# A nanobody against a bacterial restriction endonuclease

The starting design was a 124-residue nanobody set against a bacterial restriction endonuclease, or possibly one domain of it. All structures and binding effects were computed with a model, not measured.

Target: MPSALEYEQQILTYDWEQLLTLWEAVESRDTPDWDAGKAFEYLVLRAFQLDQADVVYPYGVRVSGAEIEQIDGILYTEGLACLVECKDWSDGVSIEPIAKMRNQLMRRHASTIGIVFSQGGFTVPAIILARYVAPQMILLWNGDEVGYALRQRQMRSSLRAKYRFCIEQGDPLFDIRPREEREVL

Starting nanobody: QVQLVESGGGLVQAGGSLRLSCAASRRTPYIDAMAWFRQAPGKEREFVAKIKWGSGRTTYGDSVKGRFTISRDNAEYLVYLQMDSLKPEDTAVYYCAAKVYVKVGTKYETKIYWGQGTQVTVSS

Structure prediction before any mutation:
């Protein structure tokens, strides 16, 4: 199975159309060249990079030779510094990944925000917890939104919209999709 | 243009089963989801079931949950609705729908296509 460096080298060759093809494979859970969850992690970061964000691909934080954290990625864009968590689960993300992200943010500069990307969405308790993590901010991004942003090539502007809505309304799960995109479902 | 062709409708006694099929044209480029809706005379169109094309994730209307099963065959551009434990209130015209992404320049637009429907009649 490929190493983290090999995954990074592989995804750096992808353009927008190749990312859409990979996204279809992620949705169908048919990514045999990628360890579990890795395709989604690298896809999200590459999409932001193609949309001119500054990204750091997955890495481990080590102290005295022991890994104390695994970071799924970093985004620097729109005047924001963001920790990334990606969950490629078919079921919605529960409260545990939100609590983990909050703990990671407590070890960082106060202006750092969190983003959780979940292919399968979020449970109601997870959404509620994310709403009440002040002074931290954790933005929530579901799989349908990832697909939409990829198809529009609008990762940065979508992040900006979610950030602004969270500031203005206190809701970290602003759905970036227009109403008609959502309604047949 | 995407064409959707339903088949498998008919007359069945209460408690029976039917399987509906819907074929999407092979030229359908990017299907997001396919779904079944139904409309009984004098009523509004009602959501029955949806399947996300890529993931296979399914969603059901409350009135059919546990009795109906949606499935797909990606390679053949087919979606199915297996209807078990049928009731007279399931009598309706059943419509296949597809939500499709169409490339316009560098971006994609969402289009929704509907089949012409197939009649399902459940006798008491």
């Amino acid at each position: 199975m490929p190493s983290a460096l090999e995954y990074e080298q592989q995804i750096l060759t992808y353009d927008w159309e190749q990312l859409l093809t990979l996204w279809e494979a992620v949705e169908s859970r048919d990514t045999p060249d990628w360890d579990a969850g890795k395709a989604f992690e690298y896809l999200v970061l590459r999409a932001f990079q193609l949309d001119q964000a500054d990204v750091v691909y997955p890495y481990g934080v080590r102290v005295s030779g022991a890994e104390i954290e695994q970071i799924d990625g970093i985004l620097y864009t729109e005047g924001l510094a963001c920790l990334v968590e990606c969950k490629d689960w078919s079921d919605g993300v529960s409260i545990e990944p939100i609590a983990k992200m909050r703990n990671q943010l407590m070890r960082r500069h106060a202006s750092t925000i969190g983003i959780v990307f979940s292919q399968g969405g979020f449970t109601v308790p997870a959404i509620i917890l994310a709403r009440y993590v002040a002074p931290q901010m954790i933005l929530l991004w579901n799989g349908d939104e990832v697909g939409y942003a990829l198809r529009q090539r609008q990762m940065r502007s979508s992040l900006r919209a979610k950030y602004r809505f969270c500031i203005e309304q206190g809701d970290p799960l602003f759905d970036i999709r227009p109403r008609e995109e959502r309604e047949v479902l | 243009q995407v064409q959707l062709v339903e088949s498998g409708g008919g007359l069945v006694q209460a408690g029976g089963s039917l399987r509906l099929s819907c074929a999407a044209s092979r030229r359908t480029p990017y299907i997001d989801a396919m779904a079944w809706f139904r409309q009984a005379p004098g009523k509004e169109r009602e959501f029955v079931a949806k399947i996300k094309w890529g993931s296979g994730r399914t969603t059901y209307g409350d009135s059919v949950k546990g009795r109906f099963t949606i499935s797909r065959d990606n390679a053949e551009y087919l979606v199915y609705l297996q209807m078990d434990s049928l009731k007279p209130e399931d009598t309706a015209v059943y419509y296949c729908a597809a939500k499709v992404y169409v490339k316009v320049g560098t971006k994609y637009e969402t289009k929704i296509y509907w089949g012409q429907g197939t009649q399902v009649t459940v006798s008491s």

Numbering runs sequentially along each chain, not by an antibody scheme.

CDR3 made most of the contacts. Its Y101 and Y108 lay against target R151, K103 paired with target E17, and K99 and T110 held target E181. In CDR2, K52 formed a salt bridge with target D144, while in CDR1, Y30 rested on target E24. Each substitution was made in the reference, the best design up to that point.

## 1. I112M

The predicted effect of I112M was much weaker binding. The CDR3 isoleucine had no persistent contact with the target, and with methionine the complex could not be modelled reliably. The contacts offered no explanation, and the starting design remained the reference.

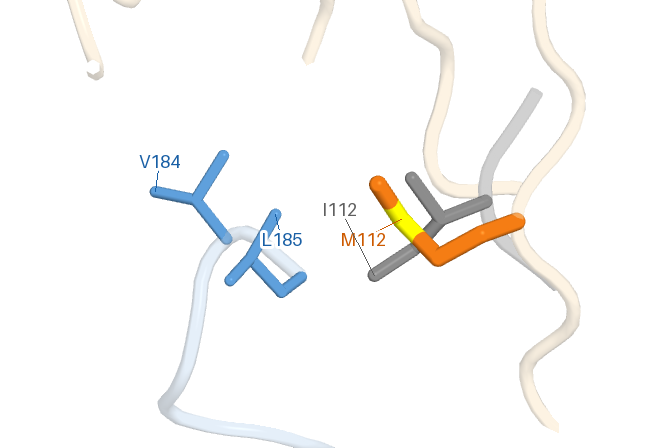
I112M near target V184 and L185, with the old side chain in gray, the new one in orange and target residues in blue. In every panel, a dashed line is a polar contact in that particular model; the text counts only contacts that most of the models share.

## 2. Y108S

Y108S was expected to weaken binding greatly, and was dropped. This CDR3 tyrosine had hydrogen-bonded to target E17 and lain against L20 and R151, while its backbone bonded to target R151 and Q152. With serine, no dependable binding position emerged. So short a side chain presumably could neither cover that surface nor reach the glutamate.

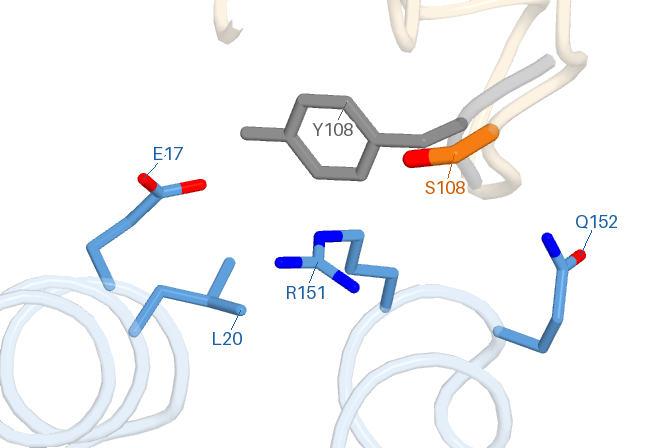
Y108S with target E17, L20, R151 and Q152.

## 3. G54N

With G54N in place, the predicted hold on the target tightened greatly. The CDR2 glycine had only grazed target E27 and S28, whereas asparagine lay against E27 and hydrogen-bonded to it. An amide is a good donor for a carboxylate, and this probably outweighed the loss of the salt bridge from binder K99 to target E181. This design became the reference.

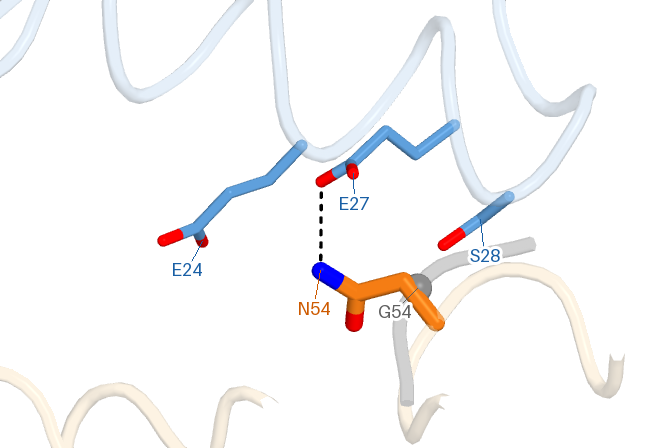
G54N with target E24, E27 and S28.

## 4. T106N

With T106N, the modelled nanobody held the target about as firmly as before, so threonine stayed. Both residues leaned on target R153 and hydrogen-bonded to it through their own backbone. That bond needs no particular side chain, which may explain the tolerance at this CDR3 position.

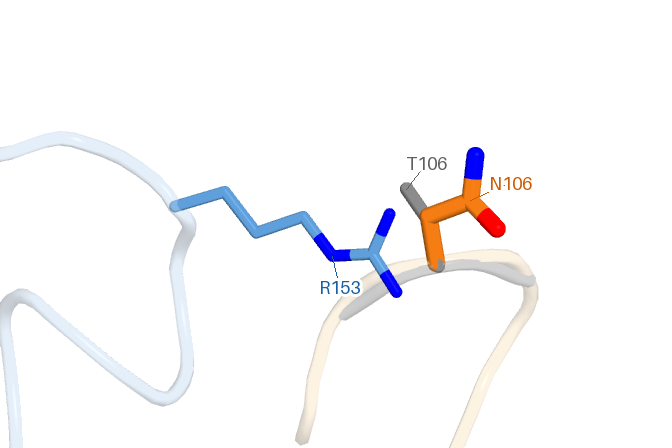
T106N beside target R153.

## 5. Y101R

Computed against the reference, Y101R was strongly negative for binding and was not kept. The CDR3 tyrosine had rested against target R151 and hydrogen-bonded to it. Arginine kept the contact and gained a salt bridge to target E181, but gave up the hydrogen bond and set a positive charge beside R151. Those costs apparently exceeded the gain.

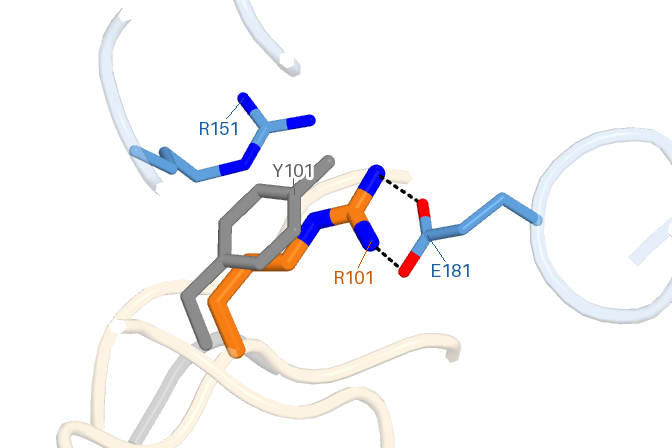
Y101R with target R151 and E181.

## 6. I112R

The predicted effect of I112R was stronger binding. In the current reference, the isoleucine touched target L185. Arginine preserved this and added hydrogen bonds to the backbone of target E180 and L185. Elsewhere, binder K99 regained its salt bridge to target E181, and binder K103 and T110 settled against target E17 and E181, respectively.

Methionine had fared badly here, albeit before G54N, so the benefit probably came from arginine's charged, hydrogen-bonding tip more than from length. The reference now carried G54N+I112R.

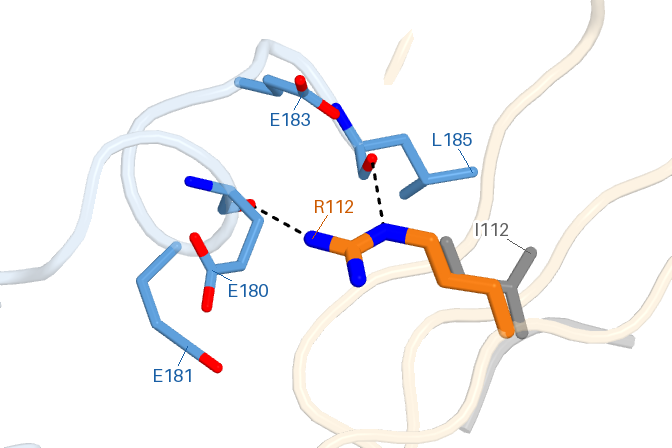
I112R with target E180, E181, E183 and L185.

## 7. A98D

A98D was expected to leave binding much as it was. Alanine and aspartate both merely brushed target L185 from the base of CDR3, and the new charge found no partner on the target. Alanine was retained.

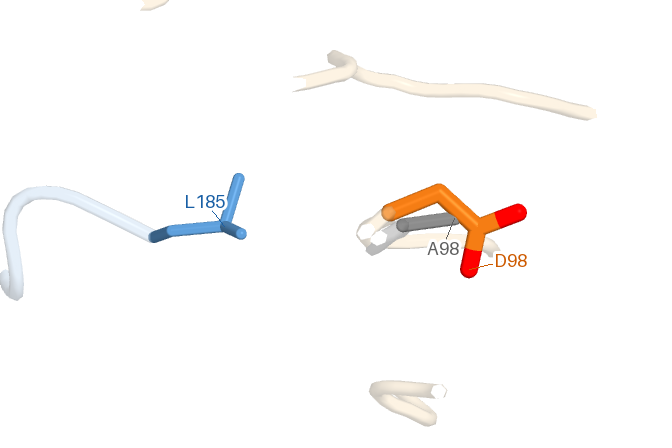
A98D near target L185.

## 8. A33P

With A33P in place, the predicted hold loosened, and the reference stood. This CDR1 position had little contact either way, alanine skimming target L185 and proline V184, but its surroundings shifted. Binder A35 left target L185, binder K50 lost its bond to the backbone of target V184, and the salt bridge from binder K99 to target E181 broke. Binder D32 also approached the similarly charged target E27.

New contacts from binder A97 to target L185, and from binder K99 to the backbone of target E183, apparently did not compensate. Proline's constrained backbone may have disturbed the seating of the target's C-terminal tail.

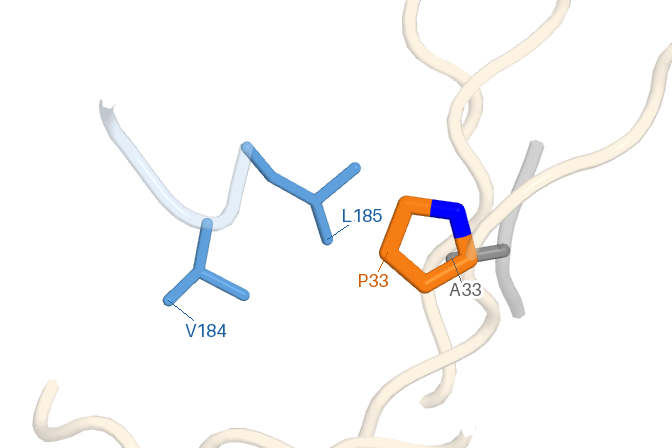
A33P with target V184 and L185.

## 9. Y30F

With Y30F, the modelled nanobody held the target about as firmly as the reference did. Either ring rested on target E24, suggesting that the hydroxyl contributed little at this CDR1 position. Tyrosine stayed.

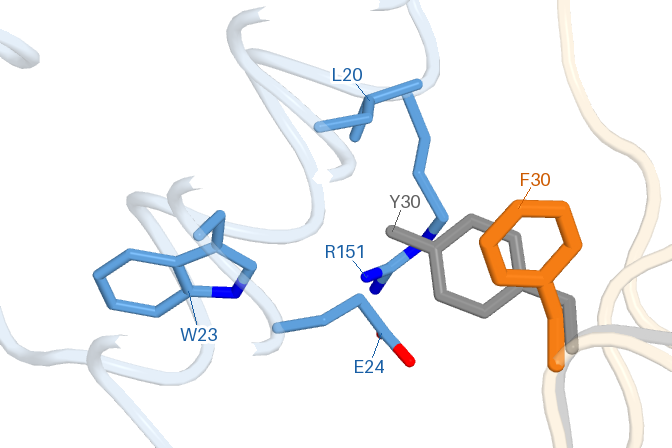
Y30F with target L20, W23, E24 and R151.

## 10. S55R

Computed against the reference, S55R was essentially flat for binding and was not adopted. The CDR2 serine had only skimmed target E27. Arginine lay along target E27 and Q119 and bonded to the backbone of S90, while binder N54 gained hydrogen bonds to target E24 and S28. Why these additions brought no benefit was not evident from the contacts.

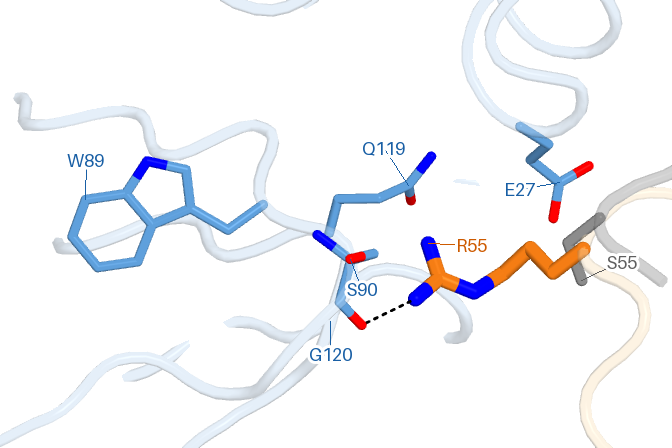
S55R with target E27, S90 and Q119.

## 11. S55G

The predicted effect of S55G was binding neither stronger nor weaker. Glycine grazed target E27 and S28, binder D32 drew near target E27, and binder K103 no longer rested against target E17. With serine, arginine and glycine all comparable, this side chain seemed to matter little, and serine remained.

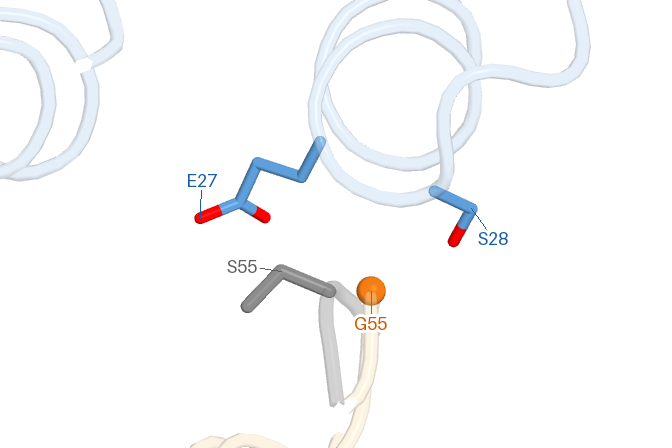
S55G with target E27 and S28.

## 12. R57T

R57T was expected to leave binding about the same, and was not carried forward. The CDR2 arginine had made only glancing contact with target S90, Q119 and G120, and threonine made none that lasted. There was probably little to lose.

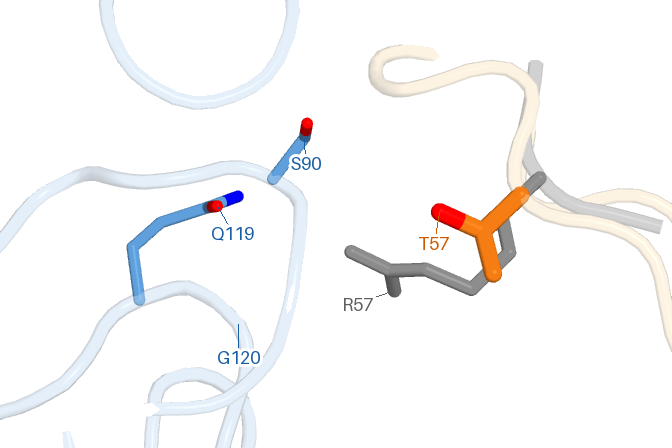
R57T near target S90, Q119 and G120.

## 13. R57P

With R57P in place, the predicted hold stayed much the same. Like threonine, proline gave up the faint contacts with target S90, Q119 and G120. Binder D32 came near another acid, target D144, at no apparent net cost. This position appeared peripheral, and the reference kept arginine.

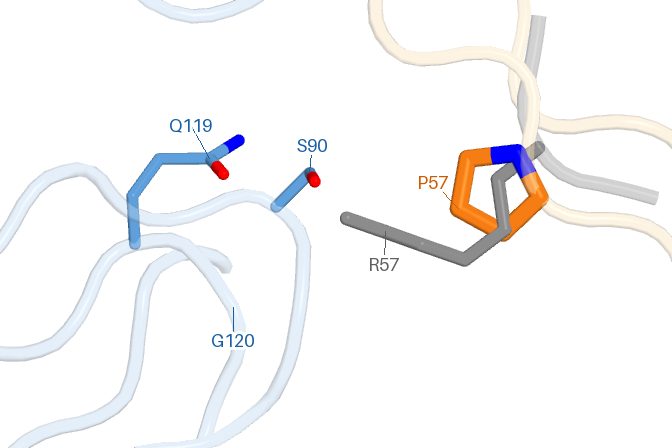
R57P near target S90, Q119 and G120.

## 14. Y30R

With Y30R, the modelled nanobody held the target more firmly. Tyrosine had simply rested on target E24. Arginine lay against target L20 and E24 and formed salt bridges with both E17 and E24, although binder T110 eased away from target E181. These glutamates share one face of a helix, and polar bonds to that face plausibly supplied what tyrosine and phenylalanine had not. The reference became Y30R+G54N+I112R.

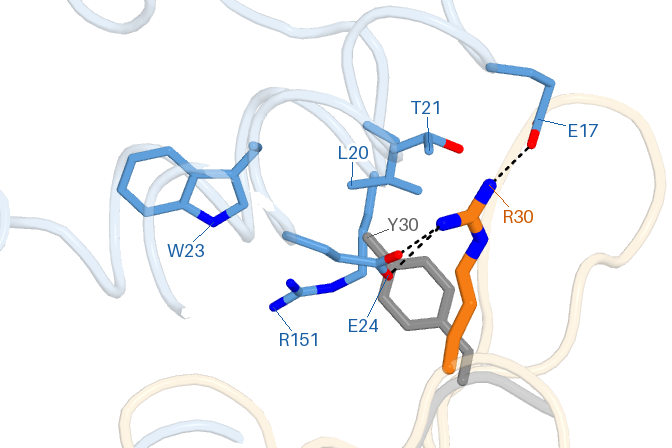
Y30R with target E17, L20 and E24.

## 15. T106S

Computed against the reference, T106S was about neutral for binding, and threonine stayed. Serine no longer leaned on target R153 but preserved the backbone hydrogen bond. As with asparagine, the main chain seemed to matter more than the side chain.

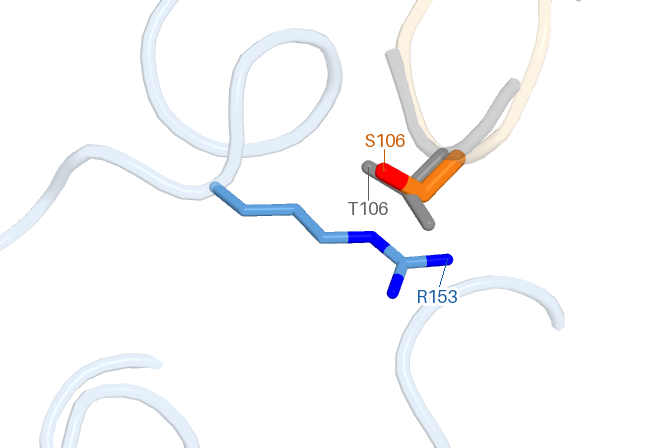
T106S beside target R153.

## 16. Y101R

In the newer reference, the predicted effect of Y101R was weaker binding. Arginine again traded the hydrogen bond to target R151 for a salt bridge with target E181, and again put two positive charges together. The penalty was less severe than in design 5, but seeing it in both backgrounds supported a neutral partner for R151. Tyrosine was retained.

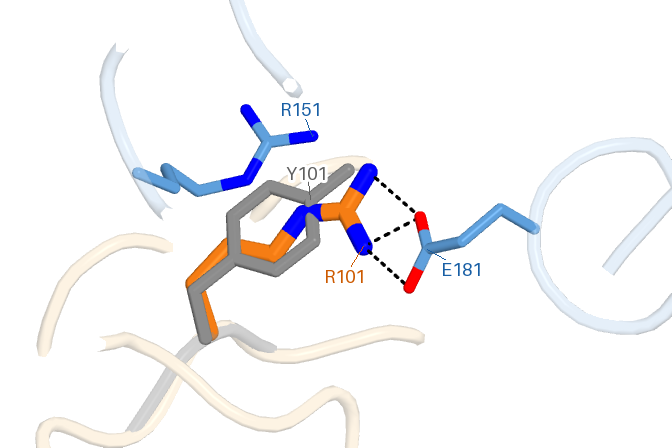
Y101R with target R151 and E181.

## 17. R30H

R30H was expected to leave binding roughly unchanged, so arginine stayed. Histidine replaced both salt bridges and the contact with target L20 with a hydrogen bond to target E24, and binder N54 lost its backbone bond to target S28. This tempered the reading of design 14: the salt bridges appeared dispensable, and a polar bond to E24, which both residues made, may have been enough.

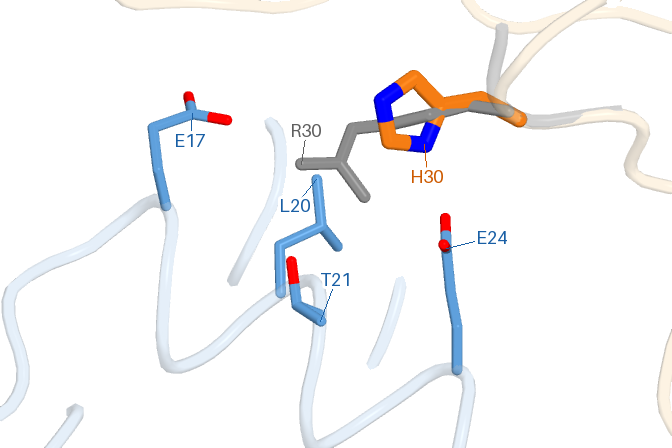
R30H with target E17, L20 and E24.

## What the target wants from a binder

The best design was Y30R+G54N+I112R, with a confidently modelled interface and much stronger predicted binding than the start.

Final nanobody: QVQLVESGGGLVQAGGSLRLSCAASRRTPRIDAMAWFRQAPGKEREFVAKIKWNSGRTTYGDSVKGRFTISRDNAEYLVYLQMDSLKPEDTAVYYCAAKVYVKVGTKYETKRYWGQGTQVTVSS

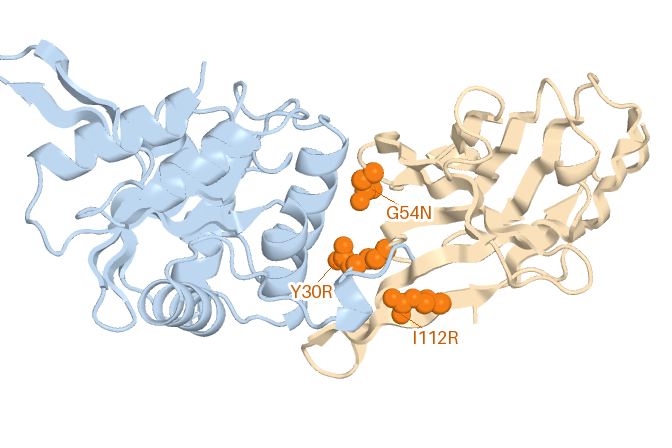
The whole final complex, with the target in pale blue, the binder in pale orange and the side chains that differ from the start as orange spheres.

The predictions favored keeping the CDR3 tyrosines around target R151: Y108 to span target E17, L20 and R151, and Y101 as a neutral hydrogen-bonding partner. Along the acidic helix, they favored donors, with asparagine at binder position 54 for target E27 and arginine or histidine at position 30 for target E24.

At the target's tail, they favored arginine at binder position 112, which in the final model bonded to the backbone of target E180 and L185 and formed a salt bridge with E180. Binder A35, F37 and F47 gave target V184 and L185 a hydrophobic seat. The binder's K52, K99 and K103 paired with target D144, E181 and E17, respectively, though none of these residues was varied.

Binder positions 55, 57, 98 and 106 tolerated the substitutions tried, without predicted gain. The predictions argued against shrinking Y108 to serine, placing a positive charge at 101 beside target R151, and introducing proline at 33 or methionine at 112.